# Side-chain edits in a minibinder against protein-S-isoprenylcysteine methyltransferase

The target was protein-S-isoprenylcysteine methyltransferase.

Target sequence: MPERPMRLLETRIPPPLVMLLCGLLGLGISRWLPAAELPTPWWAAAAVMAAGLVMNLLPKLAFQRAGTTVNPLRPASSTALITTGVYRHTRNPMYLGQAAFLLGGMLYLQNLPALAVVPMFVLYITRFQIHPEERVLGERFGARYTAFRQQVRRWL

Starting binder sequence: WYQMAGFIEMEKDSKDPKDQKEVKDLRKIVKKEKKEYGKIMKDFQKIMRKIIKKFEKMGGKMKGIVKALKLIHLIVTMMMEIMMIL

Co-folded model of the target and the binder:
Amino acid sequence: MPERPMRLLETRIPPPLVMLLCGLLGLGISRWLPAAELPTPWWAAAAVMAAGLVMNLLPKLAFQRAGTTVNPLRPASSTALITTGVYRHTRNPMYLGQAAFLLGGMLYLQNLPALAVVPMFVLYITRFQIHPEERVLGERFGARYTAFRQQVRRWL
Amino acid sequence: WYQMAGFIEMEKDSKDPKDQKEVKDLRKIVKKEKKEYGKIMKDFQKIMRKIIKKFEKMGGKMKGIVKALKLIHLIVTMMMEIMMIL
């Protein structure tokens, strides 16, 4: 069975680096197309960036308070916190936080075409990070994972 | 691997022995992916340190660029470390 070349890119580049590359592309777009302004207040851009960072930190804080991921003494606390916390709203809170941080950075540039890198990041992460994870979870957990997918959206 | 890690924590208390086996297998997959990302993270940090050092040697006109590069390095490193936690 031939492996598609695109599967070789799956999970190869860490998402924070993809975010950085998209941000650099957005900066280049803002320099190349400066006339297409988007008058965004700096505090709105900062608020969106801060929300992105918070979304990235919430799973870490939840697991630290519940102990390590291999701490058998507190498994119910970890499970309840994850299922009632950030994972209630999105299946991918870490990737969503990175997308939000990128959006905030691009809003700060006040350049409408630069915002296009945010959908580019989302499409890349969906194809090369999220789809492989969904494939594995669907294969291994079947209906249990399908129920989770029906309750919580991929992004929002 | 982050959706897999989150799902592992949701399902680790399942009563079904089949689910318990699958959780164990997912942990192995996540651990392997974390190792590979750790290698890439180390390479990124080396490259960023070299770039920052090169611009610092160029002197005072590059001071603003060095400050920006240090901030970018800090933010990306922090996000990569957060990604490594689970």

All structures and binding outcomes here were computed, and none was measured experimentally.

## Round 1: p.Ile29Tyr

The prediction flagged p.Ile29Tyr as probably neutral for affinity, so the starting design remained the reference, the best design so far. In binder helix 2, Ile29 had only grazed target Val136 and Arg140. The larger tyrosine reached target Met6 and Leu8, but binder Leu26 lost contact with target Leu137, perhaps cancelling any benefit.

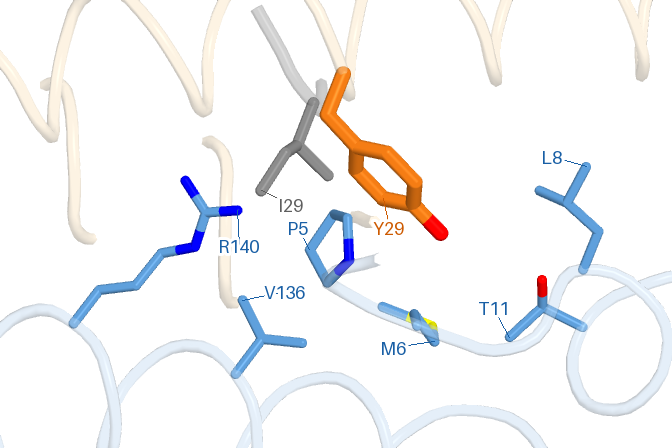
The p.Ile29Tyr site, with the old side chain gray, the new one orange, and target residues including Met6, Leu8, Val136 and Arg140 blue. In every panel, a dashed line is a polar contact in that particular model; the text follows the consensus of the predictions, so the two can differ.

## Round 2: p.Met10Val and p.Asp16Trp

Versus the reference, the variant with p.Met10Val and p.Asp16Trp was predicted to bind more weakly and was dropped. Met10, in binder helix 1, had rested against target Ile82, Thr83, Tyr87 and Phe148, while binder loop residue Asp16 had brushed target Arg144. The variant could not be placed reliably on the target, so its contacts offered no explanation, and neither edit could be blamed individually.

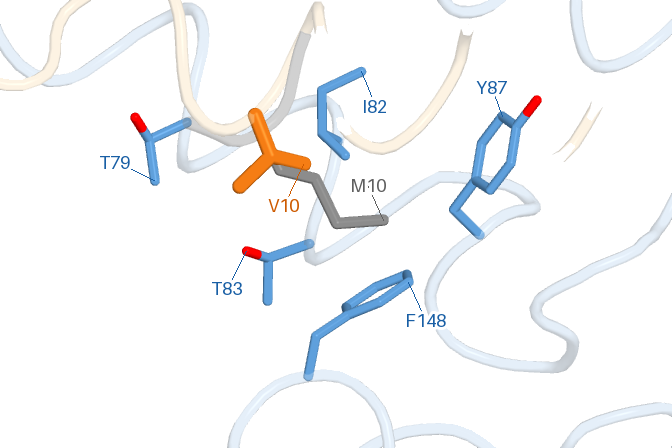
The p.Met10Val site with target Ile82, Thr83, Tyr87 and Phe148.

## Round 3: p.Met83Tyr

Compared with the reference, the binder carrying p.Met83Tyr showed essentially no change in computed affinity and was not kept. In binder helix 3, Met83 had touched target Pro15 and Pro16. Tyrosine retained Pro16, reached target Met94 and hydrogen-bonded to target Asn56 and Gln98, while binder Leu26 lost target Leu137. The new bonds may only have repaid the cost of stripping water from polar groups.

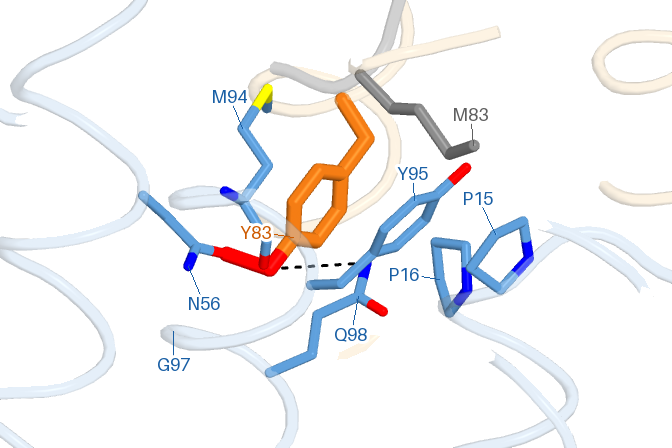
The p.Met83Tyr site with target Pro15, Pro16, Asn56, Met94 and Gln98.

## Round 4: p.Tyr2Met and p.Glu22Asp

Here p.Tyr2Met and p.Glu22Asp were examined. Predicted binding was about the same, and neither was retained. At the start of binder helix 1, methionine preserved tyrosine's contact with target Met94 and backbone hydrogen bond to target Glu133, but lost target Tyr95. In binder helix 2, the shorter Asp22 still lay against target Arg140 and Phe141, without glutamate's salt bridge to Arg140.

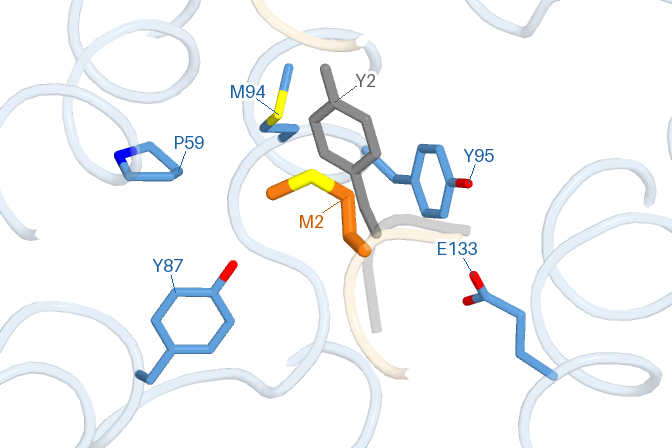
The p.Tyr2Met site in the paired variant, with target Met94, Tyr95 and Glu133.

## Round 5: p.Tyr2Met

For p.Tyr2Met alone, expected binding was on par with the reference, which stayed in place. Like tyrosine, methionine touched target Met94 and Tyr95 and bonded through its backbone to target Glu133; it added a backbone bond to target Tyr87. Together with round 4, this suggested that neither the ring at binder position 2 nor the salt bridge from binder Glu22 was essential.

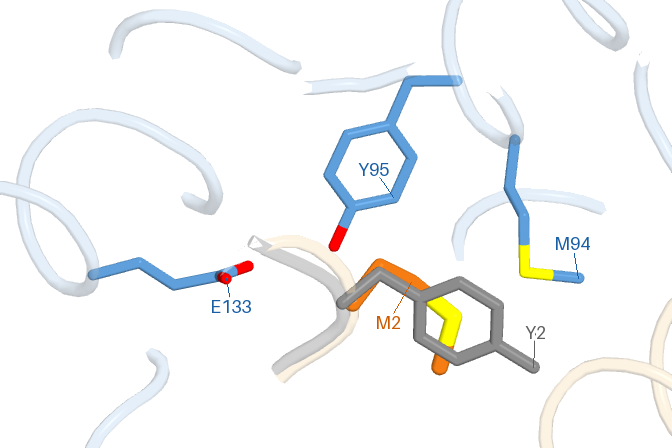
The p.Tyr2Met site with target Met94, Tyr95 and Glu133.

## Round 6: p.Gln3Asn

The prediction flagged p.Gln3Asn as unlikely to alter affinity, and it was set aside. Gln3, in binder helix 1, had nestled among target Arg91, Asn92, Glu133, Leu137 and Tyr145, hydrogen-bonding to Asn92 and Tyr145. The shorter asparagine kept only the packing and backbone bond with Glu133, so glutamine's wider network was apparently dispensable in this background.

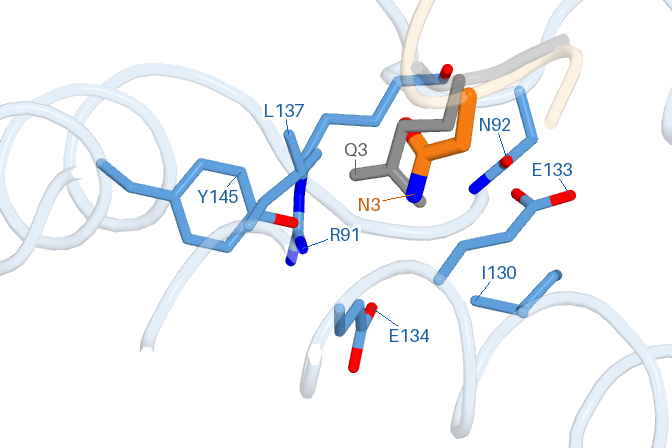
The p.Gln3Asn site with target Arg91, Asn92, Glu133, Leu137 and Tyr145.

## Round 7: p.Gly6Met

Versus the reference, the p.Gly6Met variant was predicted to be the stronger binder, and it became the new reference. Gly6, in binder helix 1, had scarcely reached target Ile82 and Tyr87. Methionine settled against both and against target Phe148, taking over the Tyr87 and Phe148 contacts from binder Met10. It plausibly filled this hydrophobic patch better, and replacing glycine may also have steadied the helix.

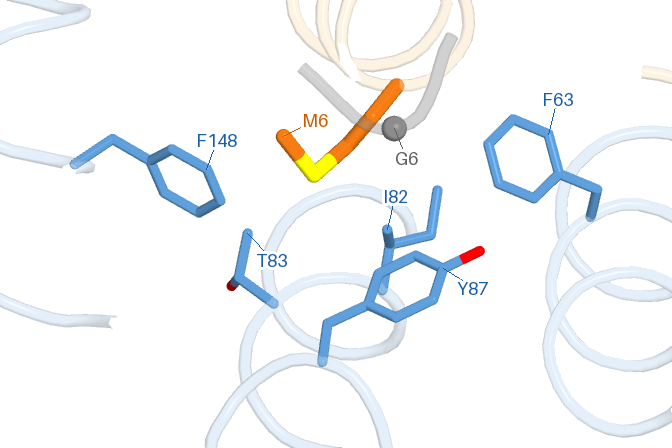
The p.Gly6Met site with target Phe63, Ile82, Tyr87 and Phe148.

## Round 8: p.Trp1Met

Compared with the reference, the binder carrying p.Trp1Met showed a large gain in predicted affinity, and the edit was carried forward. Before and after, the binder's first residue made just a backbone hydrogen bond to target Glu133, so its own contacts did not explain the gain. Elsewhere, binder Tyr2 picked up target Phe63, and binder Glu33 and Tyr37 met target Thr11. Removing the bulky indole may have let the binder seat better.

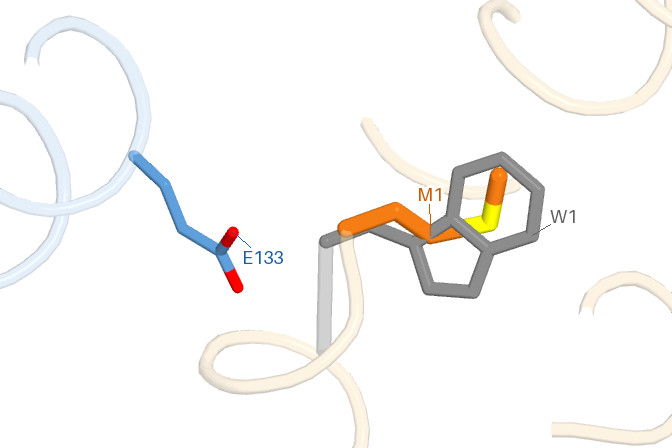
The p.Trp1Met site with target Glu133.

## Round 9: p.Met79Leu and p.Ile85Ala

Here p.Met79Leu and p.Ile85Ala were examined. Modelled binding was enhanced, and both helix 3 edits joined the reference. Leucine kept methionine's contacts with target Pro16, Met19 and Asn56 but gave up Gln98 and Phe101. Alanine hardly reached target Lys60, against which isoleucine had leaned.

Meanwhile, binder Tyr2 left target Pro59, Phe63 and Tyr87 to touch Tyr95 and hydrogen-bond to Gln98. That rearrangement might have helped, but the edits' separate contributions remained unknown.

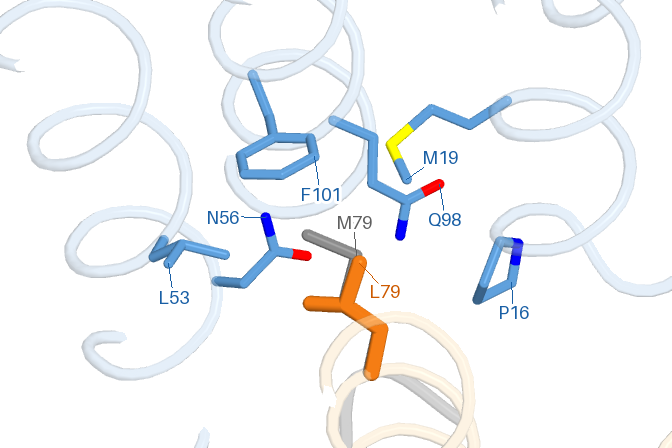
The p.Met79Leu site with target Pro16, Met19, Asn56, Gln98 and Phe101.

## Round 10: p.Glu11Tyr

For the p.Glu11Tyr variant, expected binding roughly matched the reference, so Glu11 stayed in binder helix 1. Both side chains lay against target Phe141 and Arg144, but tyrosine could not form glutamate's salt bridge to Arg144. Either the bridge contributed little or the ring compensated for it.

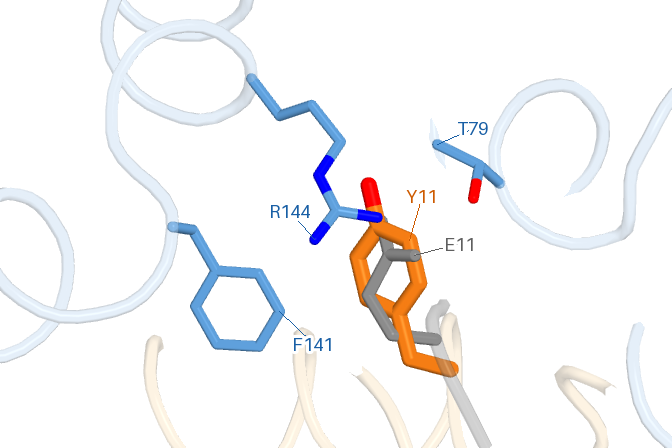
The p.Glu11Tyr site with target Thr79, Phe141 and Arg144.

## Round 11: p.Gln3Arg

The prediction flagged p.Gln3Arg for a large affinity loss, and it was rejected. Arginine lost glutamine's hydrogen bonds to target Asn92 and Tyr145, instead bonding to the backbone of target Arg91 and reaching target Phe148. Asparagine had shed the same bonds without penalty, so the likelier cause was extra bulk or a positive charge beside Arg91.

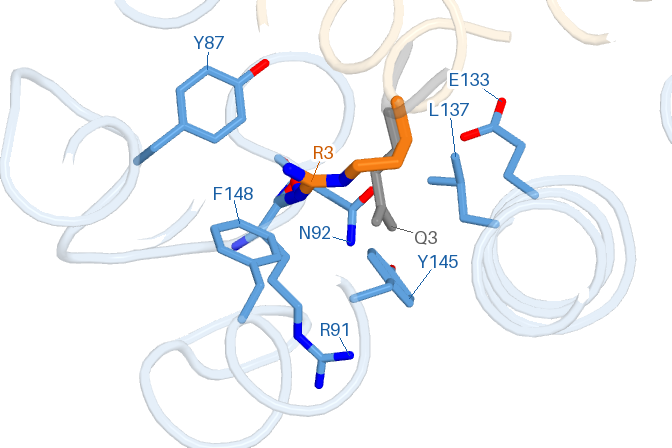
The p.Gln3Arg site with target Arg91, Asn92, Glu133, Tyr145 and Phe148.

## Round 12: p.Ala85Glu

Versus the reference, the p.Ala85Glu variant was predicted to bind about equally well and was not adopted. Near the end of binder helix 3, glutamate replaced alanine's glancing contact with target Lys60 with a salt bridge. Such pairs often add little when water competes for both charges, as may have happened here.

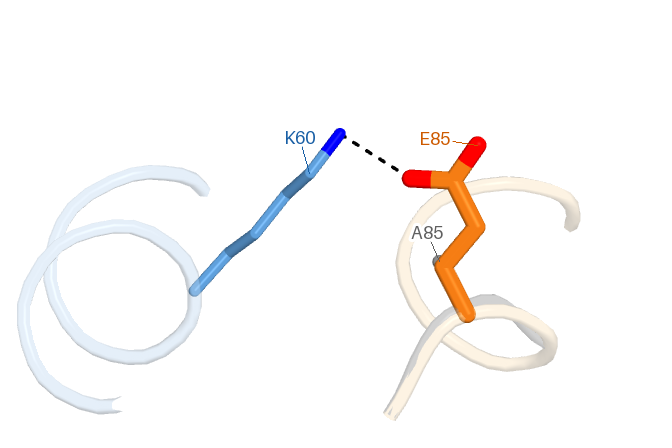
The p.Ala85Glu site with target Lys60.

## Round 13: p.Met4Ala and p.Met6Trp

Compared with the reference, the binder carrying p.Met4Ala and p.Met6Trp lost predicted affinity and was discarded. In binder helix 1, Ala4 kept methionine's contact with target Leu137, traded target Val136 for Leu8 and gained a backbone bond to target Glu133. Binder Trp6 held target Ile82 and Tyr87 but lost Phe63 and Phe148, while binder Gln3 parted from target Asn92. The rigid indole may have fitted less well than flexible methionine, though neither edit was tested alone.

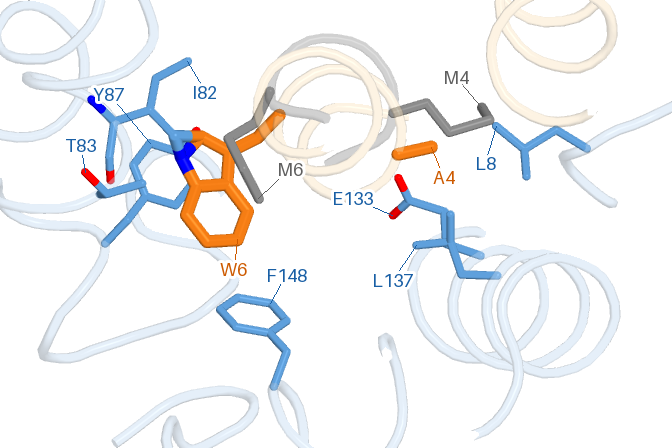
The p.Met4Ala and p.Met6Trp sites with target Leu8, Ile82, Tyr87, Leu137 and Phe148.

## Round 14: p.Phe7Met

Here p.Phe7Met was examined. Computed binding was essentially unaffected, and the reference stood. Phe7, in binder helix 1, had touched target Leu137, Phe141, Tyr145 and Phe148. Methionine kept only Leu137 and Phe141, suggesting that partial hydrophobic coverage sufficed.

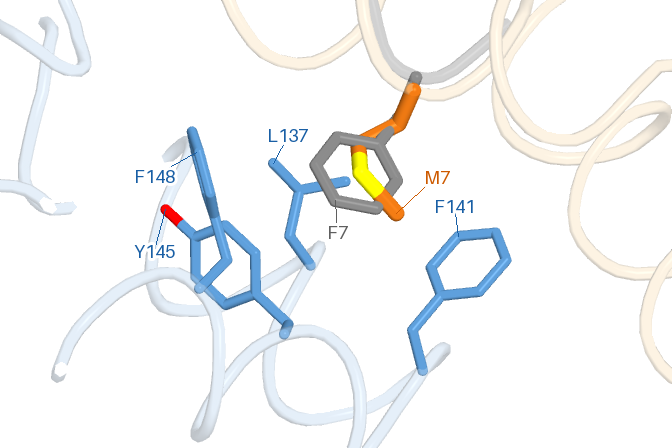
The p.Phe7Met site with target Leu137, Phe141, Tyr145 and Phe148.

## Round 15: p.Gln3Asp and p.Phe44Leu

For the variant with p.Gln3Asp and p.Phe44Leu, expected binding was far weaker than the reference's, so neither was kept. Binder Asp3 abandoned glutamine's bonds to target Asn92, Glu133 and Tyr145 for target Tyr87 and the backbone of Met94 and Tyr95. Binder Tyr2 also lost its backbone bond to Glu133. In binder helix 2, Leu44 only skimmed target Leu17 and Leu20, which phenylalanine had covered. Repulsion between aspartate and target Glu133, thinner hydrophobic packing, or both could have been responsible.

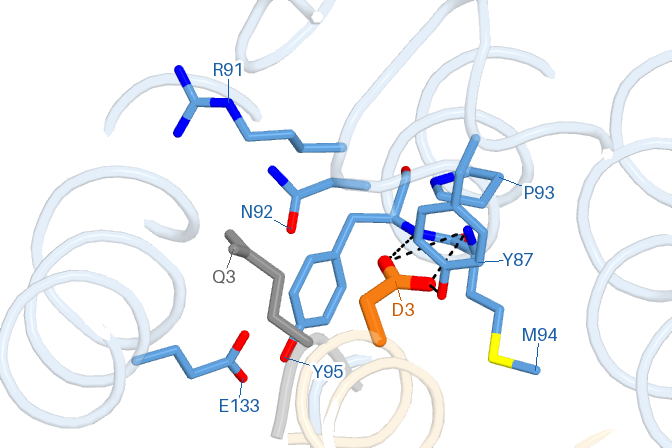
The p.Gln3Asp site with target Tyr87, Asn92, Met94, Tyr95 and Glu133.

## Round 16: p.Ile29Val and p.Ile72Val

The prediction flagged p.Ile29Val with p.Ile72Val as probably neutral, leaving the reference unchanged. Binder position 29 went from marginal contact to no consistent contact, while Val72 in binder helix 3 met target Leu20 as isoleucine had. The missing methyl groups apparently mattered little.

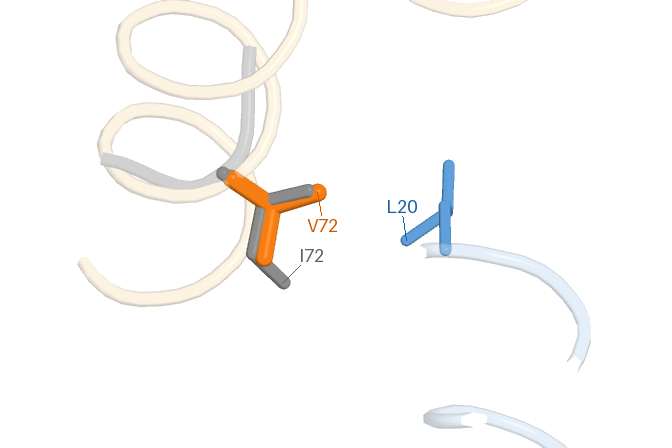
The p.Ile72Val site with target Leu20.

## Round 17: p.Ile75Met

Versus the reference, the p.Ile75Met variant was modelled as a comparable binder and was not taken forward. In binder helix 3, methionine kept isoleucine's contact with target Phe101 and extended to target Leu53. The cost of ordering a more flexible side chain may have offset the extra packing.

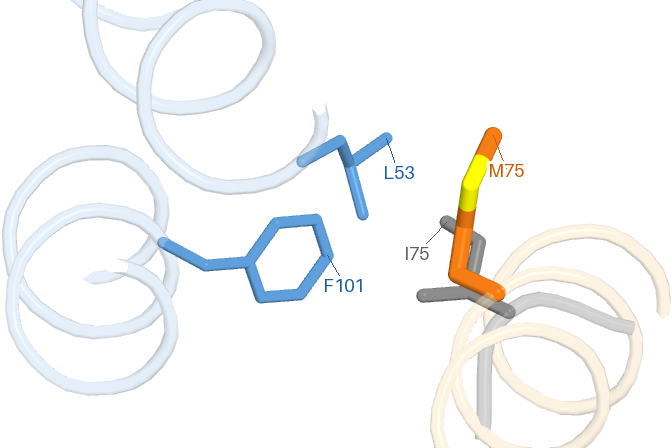
The p.Ile75Met site with target Leu53 and Phe101.

## The final design and what the predictions favored

The best design overall came from round 9. It carried p.Trp1Met, p.Gly6Met, p.Met79Leu and p.Ile85Ala and was predicted to bind far better than the start.

Final binder sequence: MYQMAMFIEMEKDSKDPKDQKEVKDLRKIVKKEKKEYGKIMKDFQKIMRKIIKKFEKMGGKMKGIVKALKLIHLIVTMLMEIMMAL

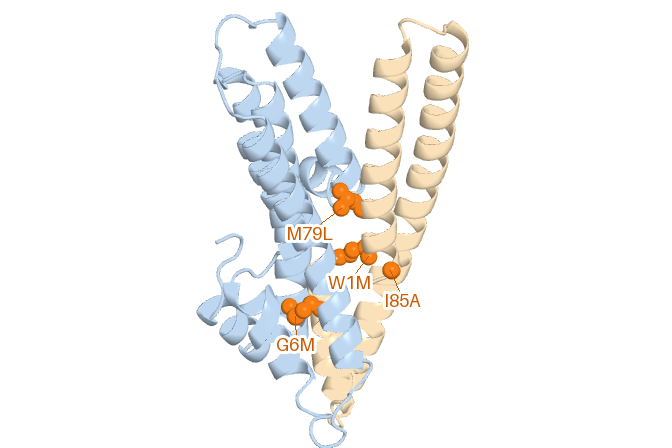
The final complex, with the target pale blue, the binder pale orange and side chains differing from the start as orange spheres.

The predictions favored a binder whose N-terminal backbone bonded to target Glu133, with methionine rather than tryptophan at binder position 1. Binder position 3 did best with a neutral amide, and position 6 with methionine against target Phe63, Ile82, Tyr87 and Phe148. Binder position 7 accepted phenylalanine or methionine against target Leu137 and Phe141. Binder Phe44 and helix 3 covered the hydrophobic stretch around target Pro16, Leu17 and Leu20, and within that helix Leu79 and Ala85 were favored as a pair.

The predictions argued against arginine at binder position 3 and against the binder combinations Val10 with Trp16, Ala4 with Trp6, and Asp3 with Leu44. Adding or removing salt bridges at binder positions 11, 22 and 85 changed little. Overall, they favored well-fitting, uncharged side chains near the binder's N-terminus over simply accumulating contacts.